# Tuning a nanobody against a BON domain-containing protein

The target is a BON domain-containing protein, and the sequence here may be just one domain of it. The site spans a helical face, a neighbouring strand and the adjoining loops.

Target sequence: MVFKAATFHGTELYLESEQARRSALESAVANALAVAGGIDASDVTVTAAGQEIRLDGSVATLQEVRRATAVAESIRGVRLVRNRIVVG

Starting nanobody (VHH): QVQLVESGGGLVQPGGSLRLSCAASGFVSRINYMGWYRQAPGKQRELVARFGSDGSTEYADSVKGRFTISGDNAKNTVYLQMNSLKPEDTAVYYCNARRLLGEGDYEVELYWGQGTQVTVSS

This is the structural model for those sequences.
């Protein structure tokens, strides 16, 4: 069975391209957090919208919250960081 | 709404010195850090030095003792004095500024300069 989309036009391809770019930025920040020293990011969620990175979830210490912002801001393509991580 | 202009790059011999400067203009309110990152071909961008509005400084281990960052608050300018330069310091150096948008550093906006080339070659 071959599924065909109902429409193929530039808007759909553009939206898929934007989603792929968003996923790449999210992955870059998430990977950087995973390998960074000074933070356990296993419960941190990274969301990108354009060049904005939003951080959610939890870490053990306030220093780790600040570390998460520092890591995210170092990634090429990030212009805005919104850190909503809680300590707990 | 913030512009950063770097200057001072160039070609030097190993062991030489350079002084980079970065002047911020535009809406500079609430900038709490200015500093320098560098990126060599094929490598990730890395922090070199950062100067805080509270006078604090931060350095990468690879430049500690050789580079000195300082600020002139009246001119909204930071300087990076680079001494004892090595071929490994060859990179494009980018000025960076961090503006606080809310309480503390939970929401920050980042500004970057165009970059200035530093080449250390014998």
């Amino acid at each position: 069975m071959v599924f065909k989309a109902a429409t193929f036009h530039g808007t759909e391809l553009y939206l898929e391209s934007e989603q792929a770019r968003r996923s790449a930025l999210e992955s870059a920040v998430a990977n950087a957090l995973a390998v960074a020293g000074g933070i356990d990011a296993s419960d941190v969620t990274v969301t990108a919208a354009g060049q904005e990175i939003r951080l959610d979830g939890s870490v053990a210490t306030l220093q780790e919250v600040r570390r998460a912002t520092a890591v995210a801001e170092s990634i090429r393509g990030v212009r805005l960081v919104r850190n909503r991580i809680v300590v707990g | 709404q913030v512009q950063l202009v770097e200057s001072g790059g160039g070609l030097v011999q190993p062991g030489g010195s350079l002084r980079l400067s970065c002047a911020a203009s535009g809406f500079v309110s609430r900038i709490n850090y200015m500093g320098w990152y560098r990126q060599a071909p094929g490598k990730q961008r890395e922090l070199v030095a950062r100067f805080g509005s509270d006078g604090s400084t931060e350095y990468a281990d690879s430049v500690k003792g050789r580079f000195t960052i300082s600020g002139d608050n009246a001119k909204n300018t930071v300087y990076l004095q680079m001494n004892s330069l090595k071929p490994e310091d060859t990179a494009v150096y980018y000025c960076n500024a961090r503006r606080l948008l809310g309480e503390g550093d939970y929401e920050v906006e980042l500004y970057w300069g165009q970059g200035t080339q530093v080449t250390v070659s014998s």

All structures and outcomes here are computed, not measured. Numbering runs sequentially along each chain and follows no antibody scheme.

At the start, the binder's third variable loop, CDR3, lies along the target strand: Tyr106, Val108 and Leu110 form backbone hydrogen bonds with target Asn83, Val81 and Arg79, respectively. Binder Arg50 and Arg98 form salt bridges with target Glu73. In the framework, Tyr37 rests against target Ser74, and Arg45 sits near the like-charged target Arg76. This design is the first running best.

## Arg50Gln+Tyr106Asn

Should Arg50Gln+Tyr106Asn be a priority when choosing binders to make?

Result: No, predicted binding falls sharply. Gln50 in CDR2 cannot keep the salt bridge to target Glu73, and Asn106 lacks the ring that lay against target Val65. The mutant cannot be placed reliably on the target, and either change could be responsible.

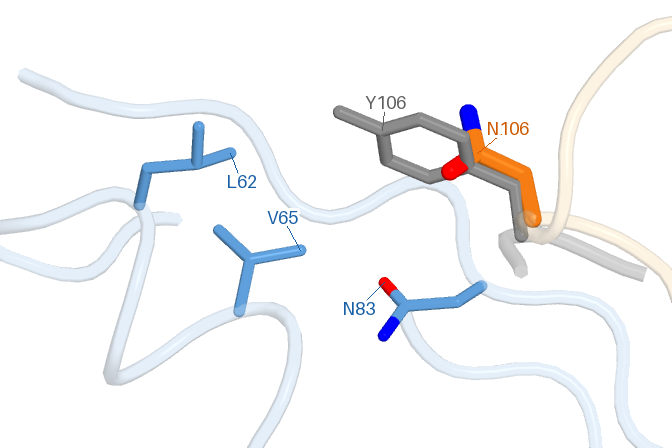
Tyr106Asn, with the old side chain gray, the new one orange, and target Leu62, Val65 and Asn83 blue. In every panel, a dashed line is a polar contact in that particular model; the text goes by what most predictions agree on, which may be fewer bonds.

## Gly102Ser+Glu109Tyr

Is Gly102Ser+Glu109Tyr worth synthesizing for tighter binding?

Result: No, it is predicted to bind worse. In CDR3, Gly102 has no stable contact and Glu109 only grazes target Arg79 and Leu80. The mutant's placement is uncertain, and these sparse contacts do not explain the loss.

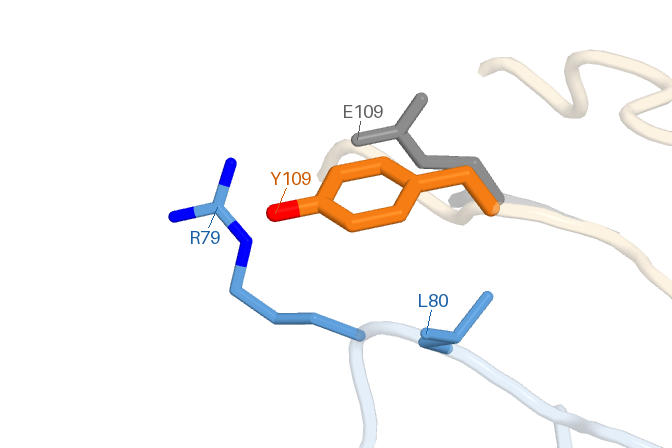
Glu109Tyr beside target Arg79 and Leu80.

## Val108Tyr+Leu110Arg

Should Val108Tyr+Leu110Arg be considered a downgrade from the running best?

Result: Yes, a large predicted downgrade, with no dependable binding mode. Val108 rests on target Val81, and Leu110 nestles among target Glu73, Val78 and Arg79. A bulky ring and a long, charged side chain may fit poorly in their place.

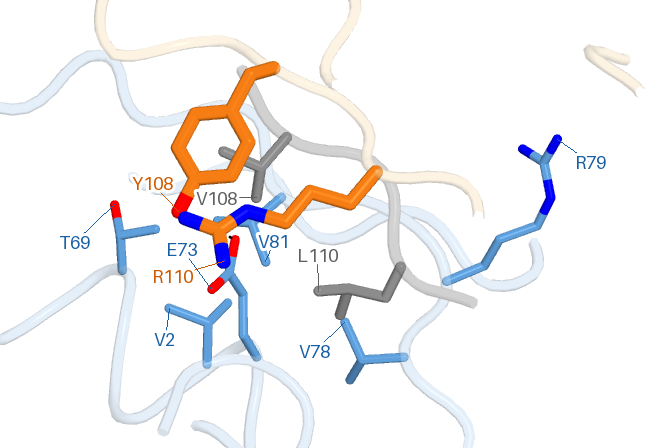
Val108Tyr+Leu110Arg with target Thr69, Glu73, Val78, Arg79 and Val81.

## Tyr111Asn

Should Tyr111Asn be avoided?

Result: Yes, modelled binding drops steeply, and the complex becomes uncertain. Tyr111 only brushes target Arg79, too little to explain this. Its ring may instead support the shape of CDR3.

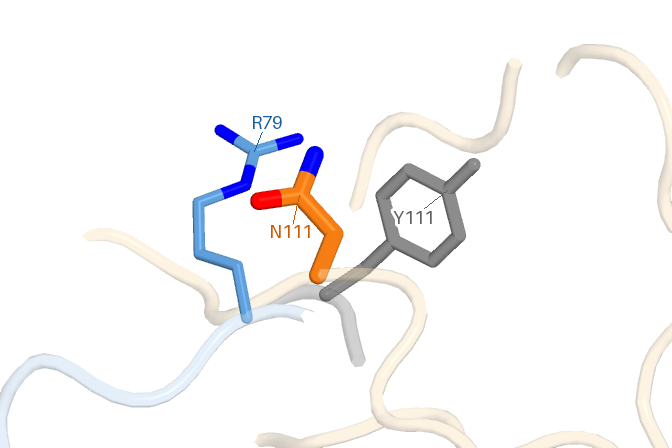
Tyr111Asn overlaid on the earlier design's pose, beside target Arg79.

## Asp105Ile+Tyr106His

If we introduce Asp105Ile+Tyr106His, does binding go down?

Result: Yes, it is predicted to drop. Asp105 lightly touches target Arg66 and Thr69, while Tyr106 leans on target Val65. Losing an acid near an arginine may hurt, but no reliable structure shows the new contacts.

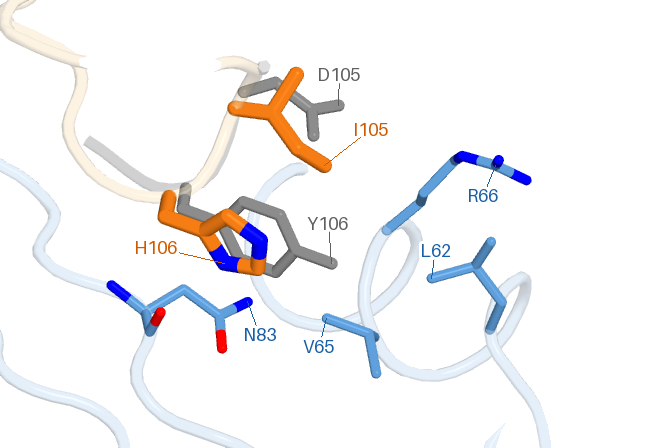
Asp105Ile+Tyr106His with target Leu62, Val65, Arg66 and Asn83.

## Tyr106Leu+Glu107Asp

Is Tyr106Leu+Glu107Asp an upgrade over the running best?

Result: Yes, a large predicted upgrade, and both changes carry forward. Leu106 fits against target Val65, Arg66 and Asn83, and its backbone bonds to target Thr69 instead of Asn83. The shorter Asp107 still lies against target Arg82, but shifts its salt bridge from there to target Arg84 and hydrogen-bonds to the Asn83 backbone. Binder Glu109 also settles onto target Leu80. Neither change can be credited alone.

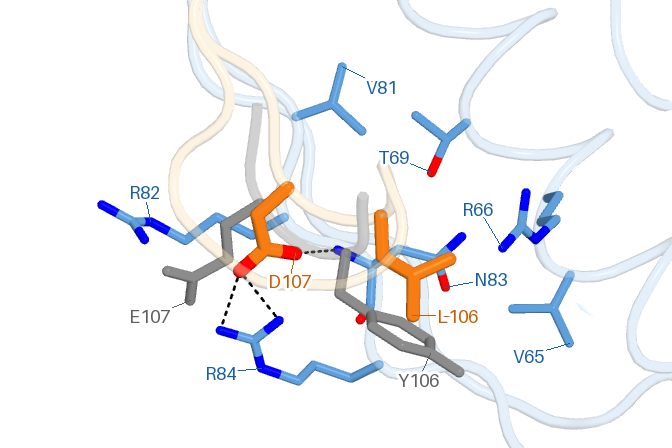
Tyr106Leu+Glu107Asp with target Val65, Arg66, Thr69, Arg82, Asn83 and Arg84.

## Asn32Asp

Should Asn32Asp be prioritized?

Result: Yes, predicted binding rises, and Asp32 joins the running best. Neither side chain at this CDR1 position touches the target consistently, so the benefit may be indirect, perhaps long-range attraction to the arginine-rich site. Elsewhere, Asp105 gains a salt bridge to target Arg66, and Leu106 gains a backbone bond to target Asn83 while leaving Val65 and Arg66. Binder Arg98 loses its packing against target Glu73.

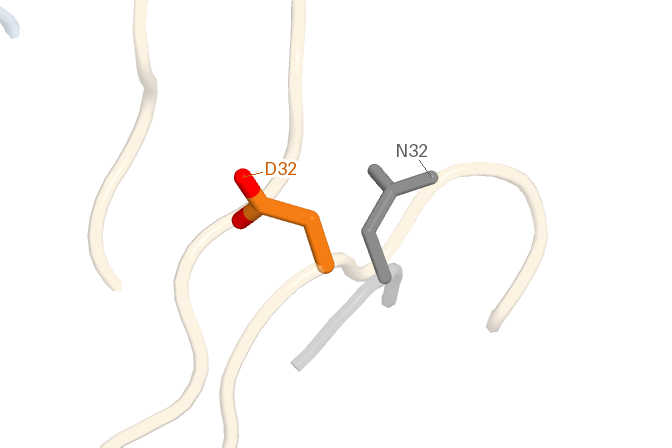
Asn32Asp, with no target residue close enough to draw.

## Asp105Leu+Leu106Tyr

Is Asp105Leu+Leu106Tyr worth making if the goal is tighter binding?

Result: No, it is expected to bind far worse. Leu105 trades the salt bridge with target Arg66 for contact with Val65. Tyr106 lies against the target helix but gives up the backbone bond to target Asn83, and binder Glu109 loses a salt bridge to target Arg79. The added packing apparently cannot replace these polar links.

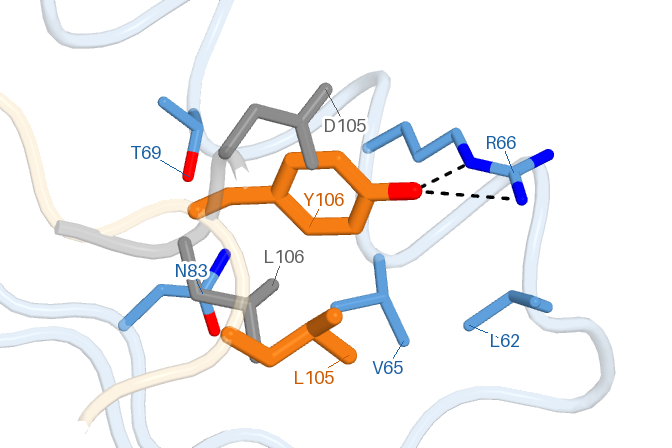
Asp105Leu+Leu106Tyr with target Leu62, Val65, Arg66, Thr69 and Asn83.

## Val108His

Does Val108His count as a downgrade from the running best?

Result: Yes, a severe one in the prediction, leaving no trustworthy complex. Valine meets target Val81 through both packing and a backbone bond. It is compact, nonpolar and well suited to strands, so the larger, more polar histidine probably disturbs that pairing.

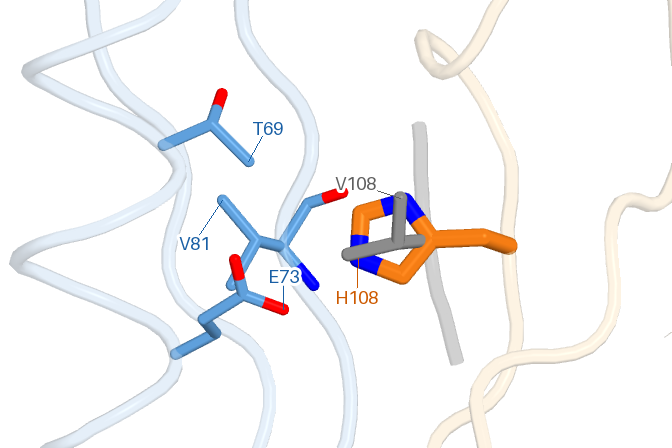
Val108His overlaid on the earlier design's pose, with target Thr69, Glu73 and Val81.

## Arg50Asn+Asp107Asn

Should Arg50Asn+Asp107Asn be avoided?

Result: Yes, computed binding drops sharply. Asn50 loses hold of target Glu73. Asn107 keeps the bond to the target Asn83 backbone but loses the Arg82 packing and the Arg84 salt bridge. Removing both charge pairs is a plausible cause, though binder Tyr37 also leaves target Ser74 and binder Leu106 loses its backbone bond.

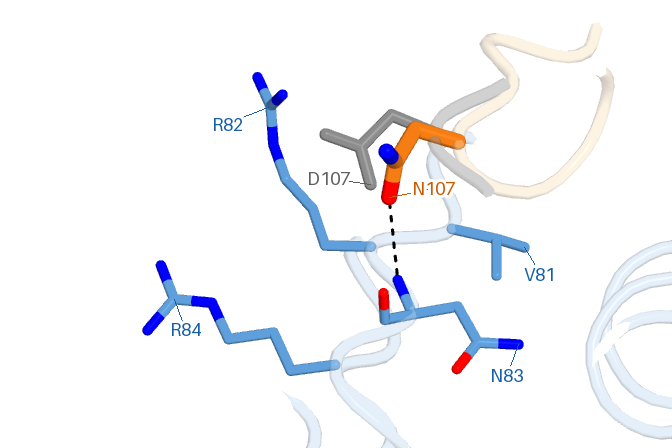
Asp107Asn with target Val81, Arg82, Asn83 and Arg84.

## Glu109Ala

If we introduce Glu109Ala, does binding go down?

Result: Yes, predicted binding drops. Glutamate pairs with target Arg79 and rests on Leu80, whereas alanine only skims both. This single change suggests that the side chain's charge, reach or both are useful.

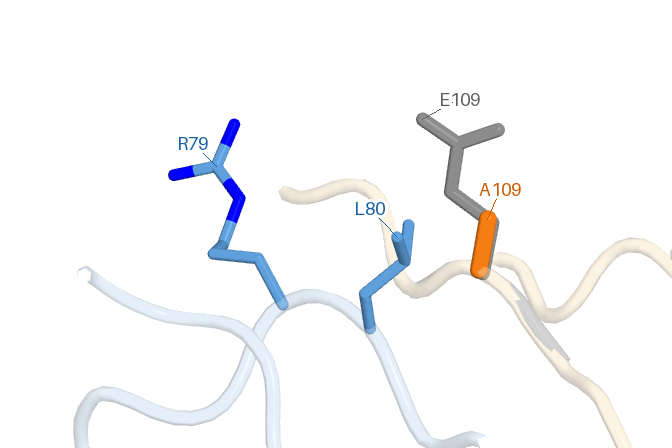
Glu109Ala beside target Arg79 and Leu80.

## Leu101Ile+Glu109Trp

Is Leu101Ile+Glu109Trp an upgrade over the running best?

Result: No, it is a predicted downgrade. In CDR3, Ile101 grazes target Leu80 as leucine does. Trp109 keeps the packing against target Leu80 but cannot form the Arg79 salt bridge, suggesting that bulk is no substitute for charge.

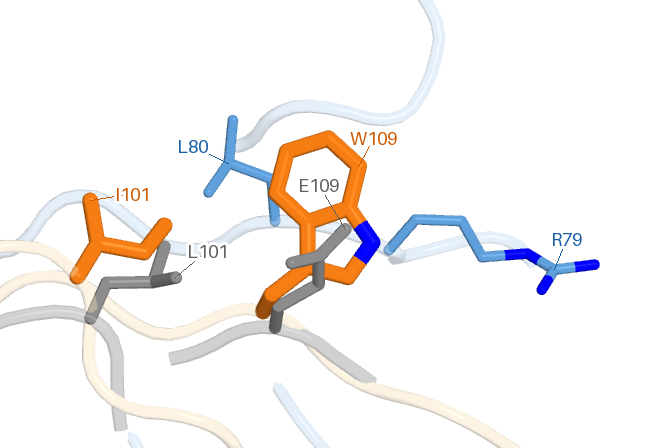
Leu101Ile+Glu109Trp beside target Arg79 and Leu80.

## Leu110Asp

Should Leu110Asp be a priority to make?

Result: No, modelled binding falls steeply, with no clear docking arrangement. Leucine sits against target Glu73, Val78 and Arg79. Aspartate would remove nonpolar surface and bring a negative charge near target Glu73, both probably unfavorable.

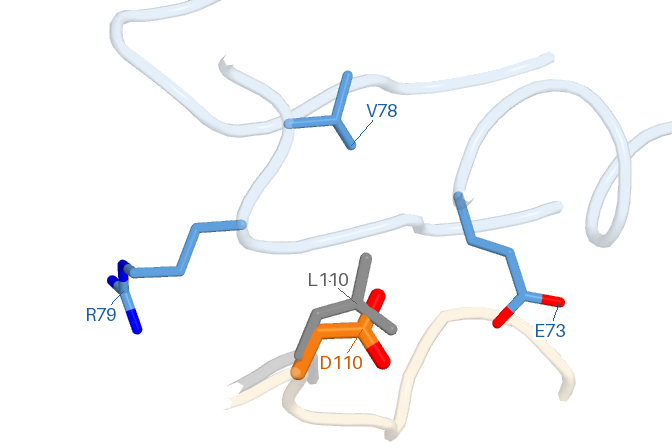
Leu110Asp overlaid on the earlier design's pose, with target Glu73, Val78 and Arg79.

## Arg50Gln+Leu110Trp

Is Arg50Gln+Leu110Trp worth synthesizing?

Result: No, it is predicted to bind far worse, and its placement is unreliable. Gln50 lacks the charge that pairs with target Glu73, and tryptophan may be too large for leucine's niche by target Val78. The two effects cannot be separated.

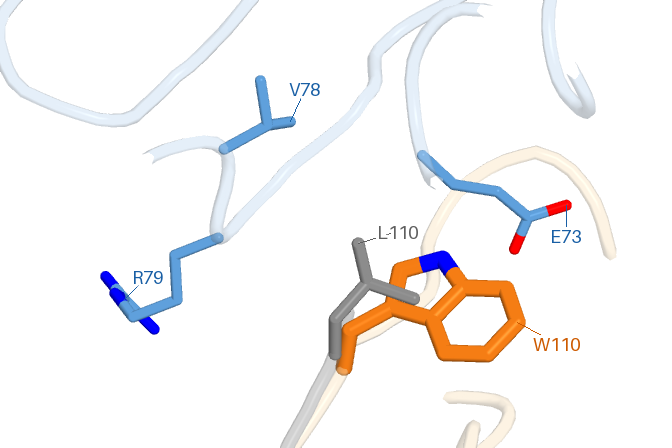
Leu110Trp with target Glu73, Val78 and Arg79.

## Leu106Phe+Asp107Ser

Should Leu106Phe+Asp107Ser be considered a downgrade?

Result: Yes, a predicted downgrade. Phe106 leaves target Asn83 for target Leu62, Val65 and Arg66, with a backbone bond to Thr69. Ser107 still bonds to the target Asn83 backbone but loses Arg82 and Arg84, and binder Glu109 loses its pairing with target Arg79. The lost salt bridges may outweigh the new packing.

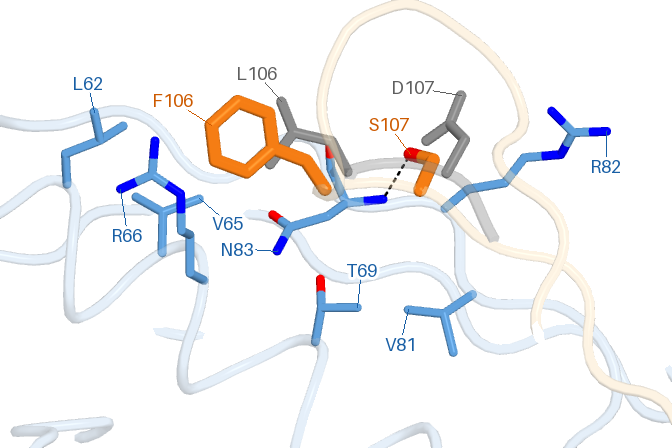
Leu106Phe+Asp107Ser with target Leu62, Val65, Arg66, Thr69, Arg82 and Asn83.

## Asp105Asn+Leu106Thr

Should Asp105Asn+Leu106Thr be avoided?

Result: Yes, computed binding drops. Thr106 preserves leucine's contacts with target Asn83, but neutral Asn105 lets go of target Arg66. That lost charge is a likely contributor, although the links from binder Tyr37 to target Ser74 and from binder Glu109 to target Arg79 also go.

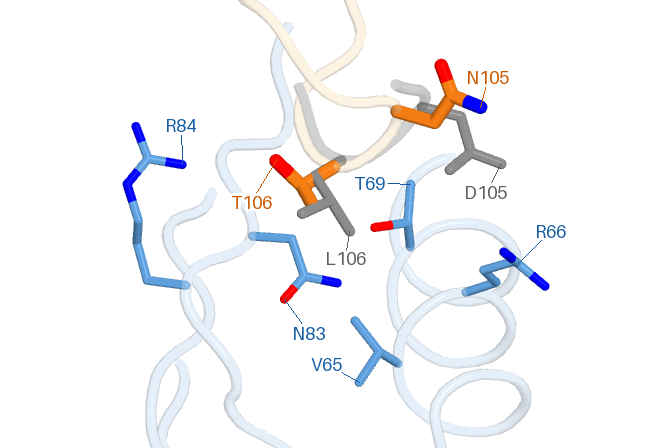
Asp105Asn+Leu106Thr with target Val65, Arg66, Thr69, Asn83 and Arg84.

## Asp32Thr

If we introduce Asp32Thr, does binding go down?

Result: Yes, predicted binding drops a long way. Neither residue has a lasting target contact, and binder Leu101 even gains packing against target Leu80, so contacts do not explain it. As with Asn32Asp, an indirect benefit of aspartate would fit.

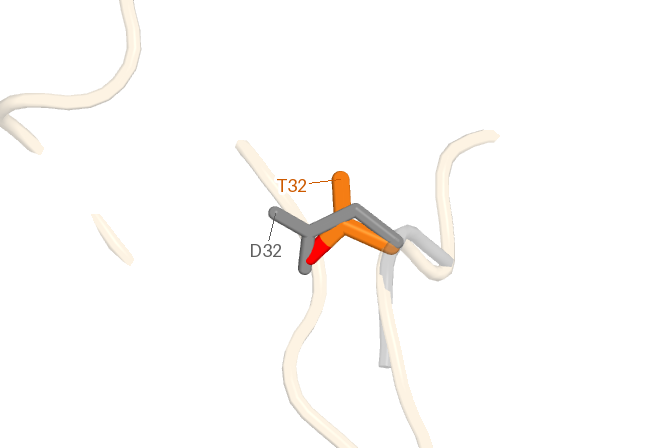
Asp32Thr, with no target residue near enough to show.

## Glu103Pro+Leu106Asp

Is Glu103Pro+Leu106Asp an upgrade over the running best?

Result: Yes, a predicted upgrade, and both changes are kept. Position 103 has no steady contact before or after. Asp106 retains the backbone bond to target Asn83 without leucine's packing, and binder Asp107 loses its hydrogen bond to that residue. The contacts do not explain the gain; proline might stiffen CDR3, or Asp106 might suit the positively charged surroundings.

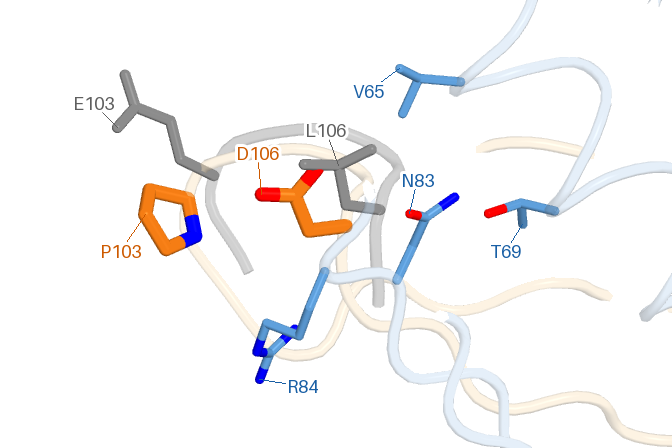
Glu103Pro+Leu106Asp with target Val65, Thr69, Asn83 and Arg84.

## The final design and what this target wants

The overall best carries Asn32Asp+Glu103Pro+Tyr106Asp+Glu107Asp relative to the start. It is predicted to bind far better, through a confidently modelled interface.

Final sequence: QVQLVESGGGLVQPGGSLRLSCAASGFVSRIDYMGWYRQAPGKQRELVARFGSDGSTEYADSVKGRFTISGDNAKNTVYLQMNSLKPEDTAVYYCNARRLLGPGDDDVELYWGQGTQVTVSS

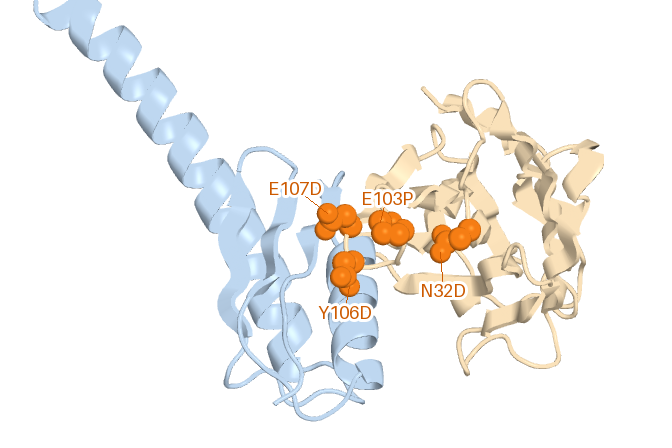
The whole final complex, with the target pale blue, the binder pale orange and the side chains that differ from the start as orange spheres.

The predictions favor a CDR3 that runs along the target strand, with binder positions 106, 108 and 110 bonding backbone to backbone with target Asn83, Val81 and Arg79. They favor modest nonpolar side chains at the last two, valine at 108 and leucine at 110. Position 106 appears more tolerant, with leucine and aspartate each belonging to an improved mutant.

Around this core, they favor complementary charges. Binder Asp105 meets target Arg66, Asp107 meets target Arg82 and Arg84, and Glu109 meets target Arg79, while binder Arg50 and Arg98 hold target Glu73. Binder Asp32 and Tyr111 are also preferred despite little direct contact.

The predictions argue against bulky or charged replacements at binder positions 108 and 110, and against trading salt bridges for more packing on the helix. Every mutant lacking Arg50 also fares far worse in the predictions, although each carries a second change.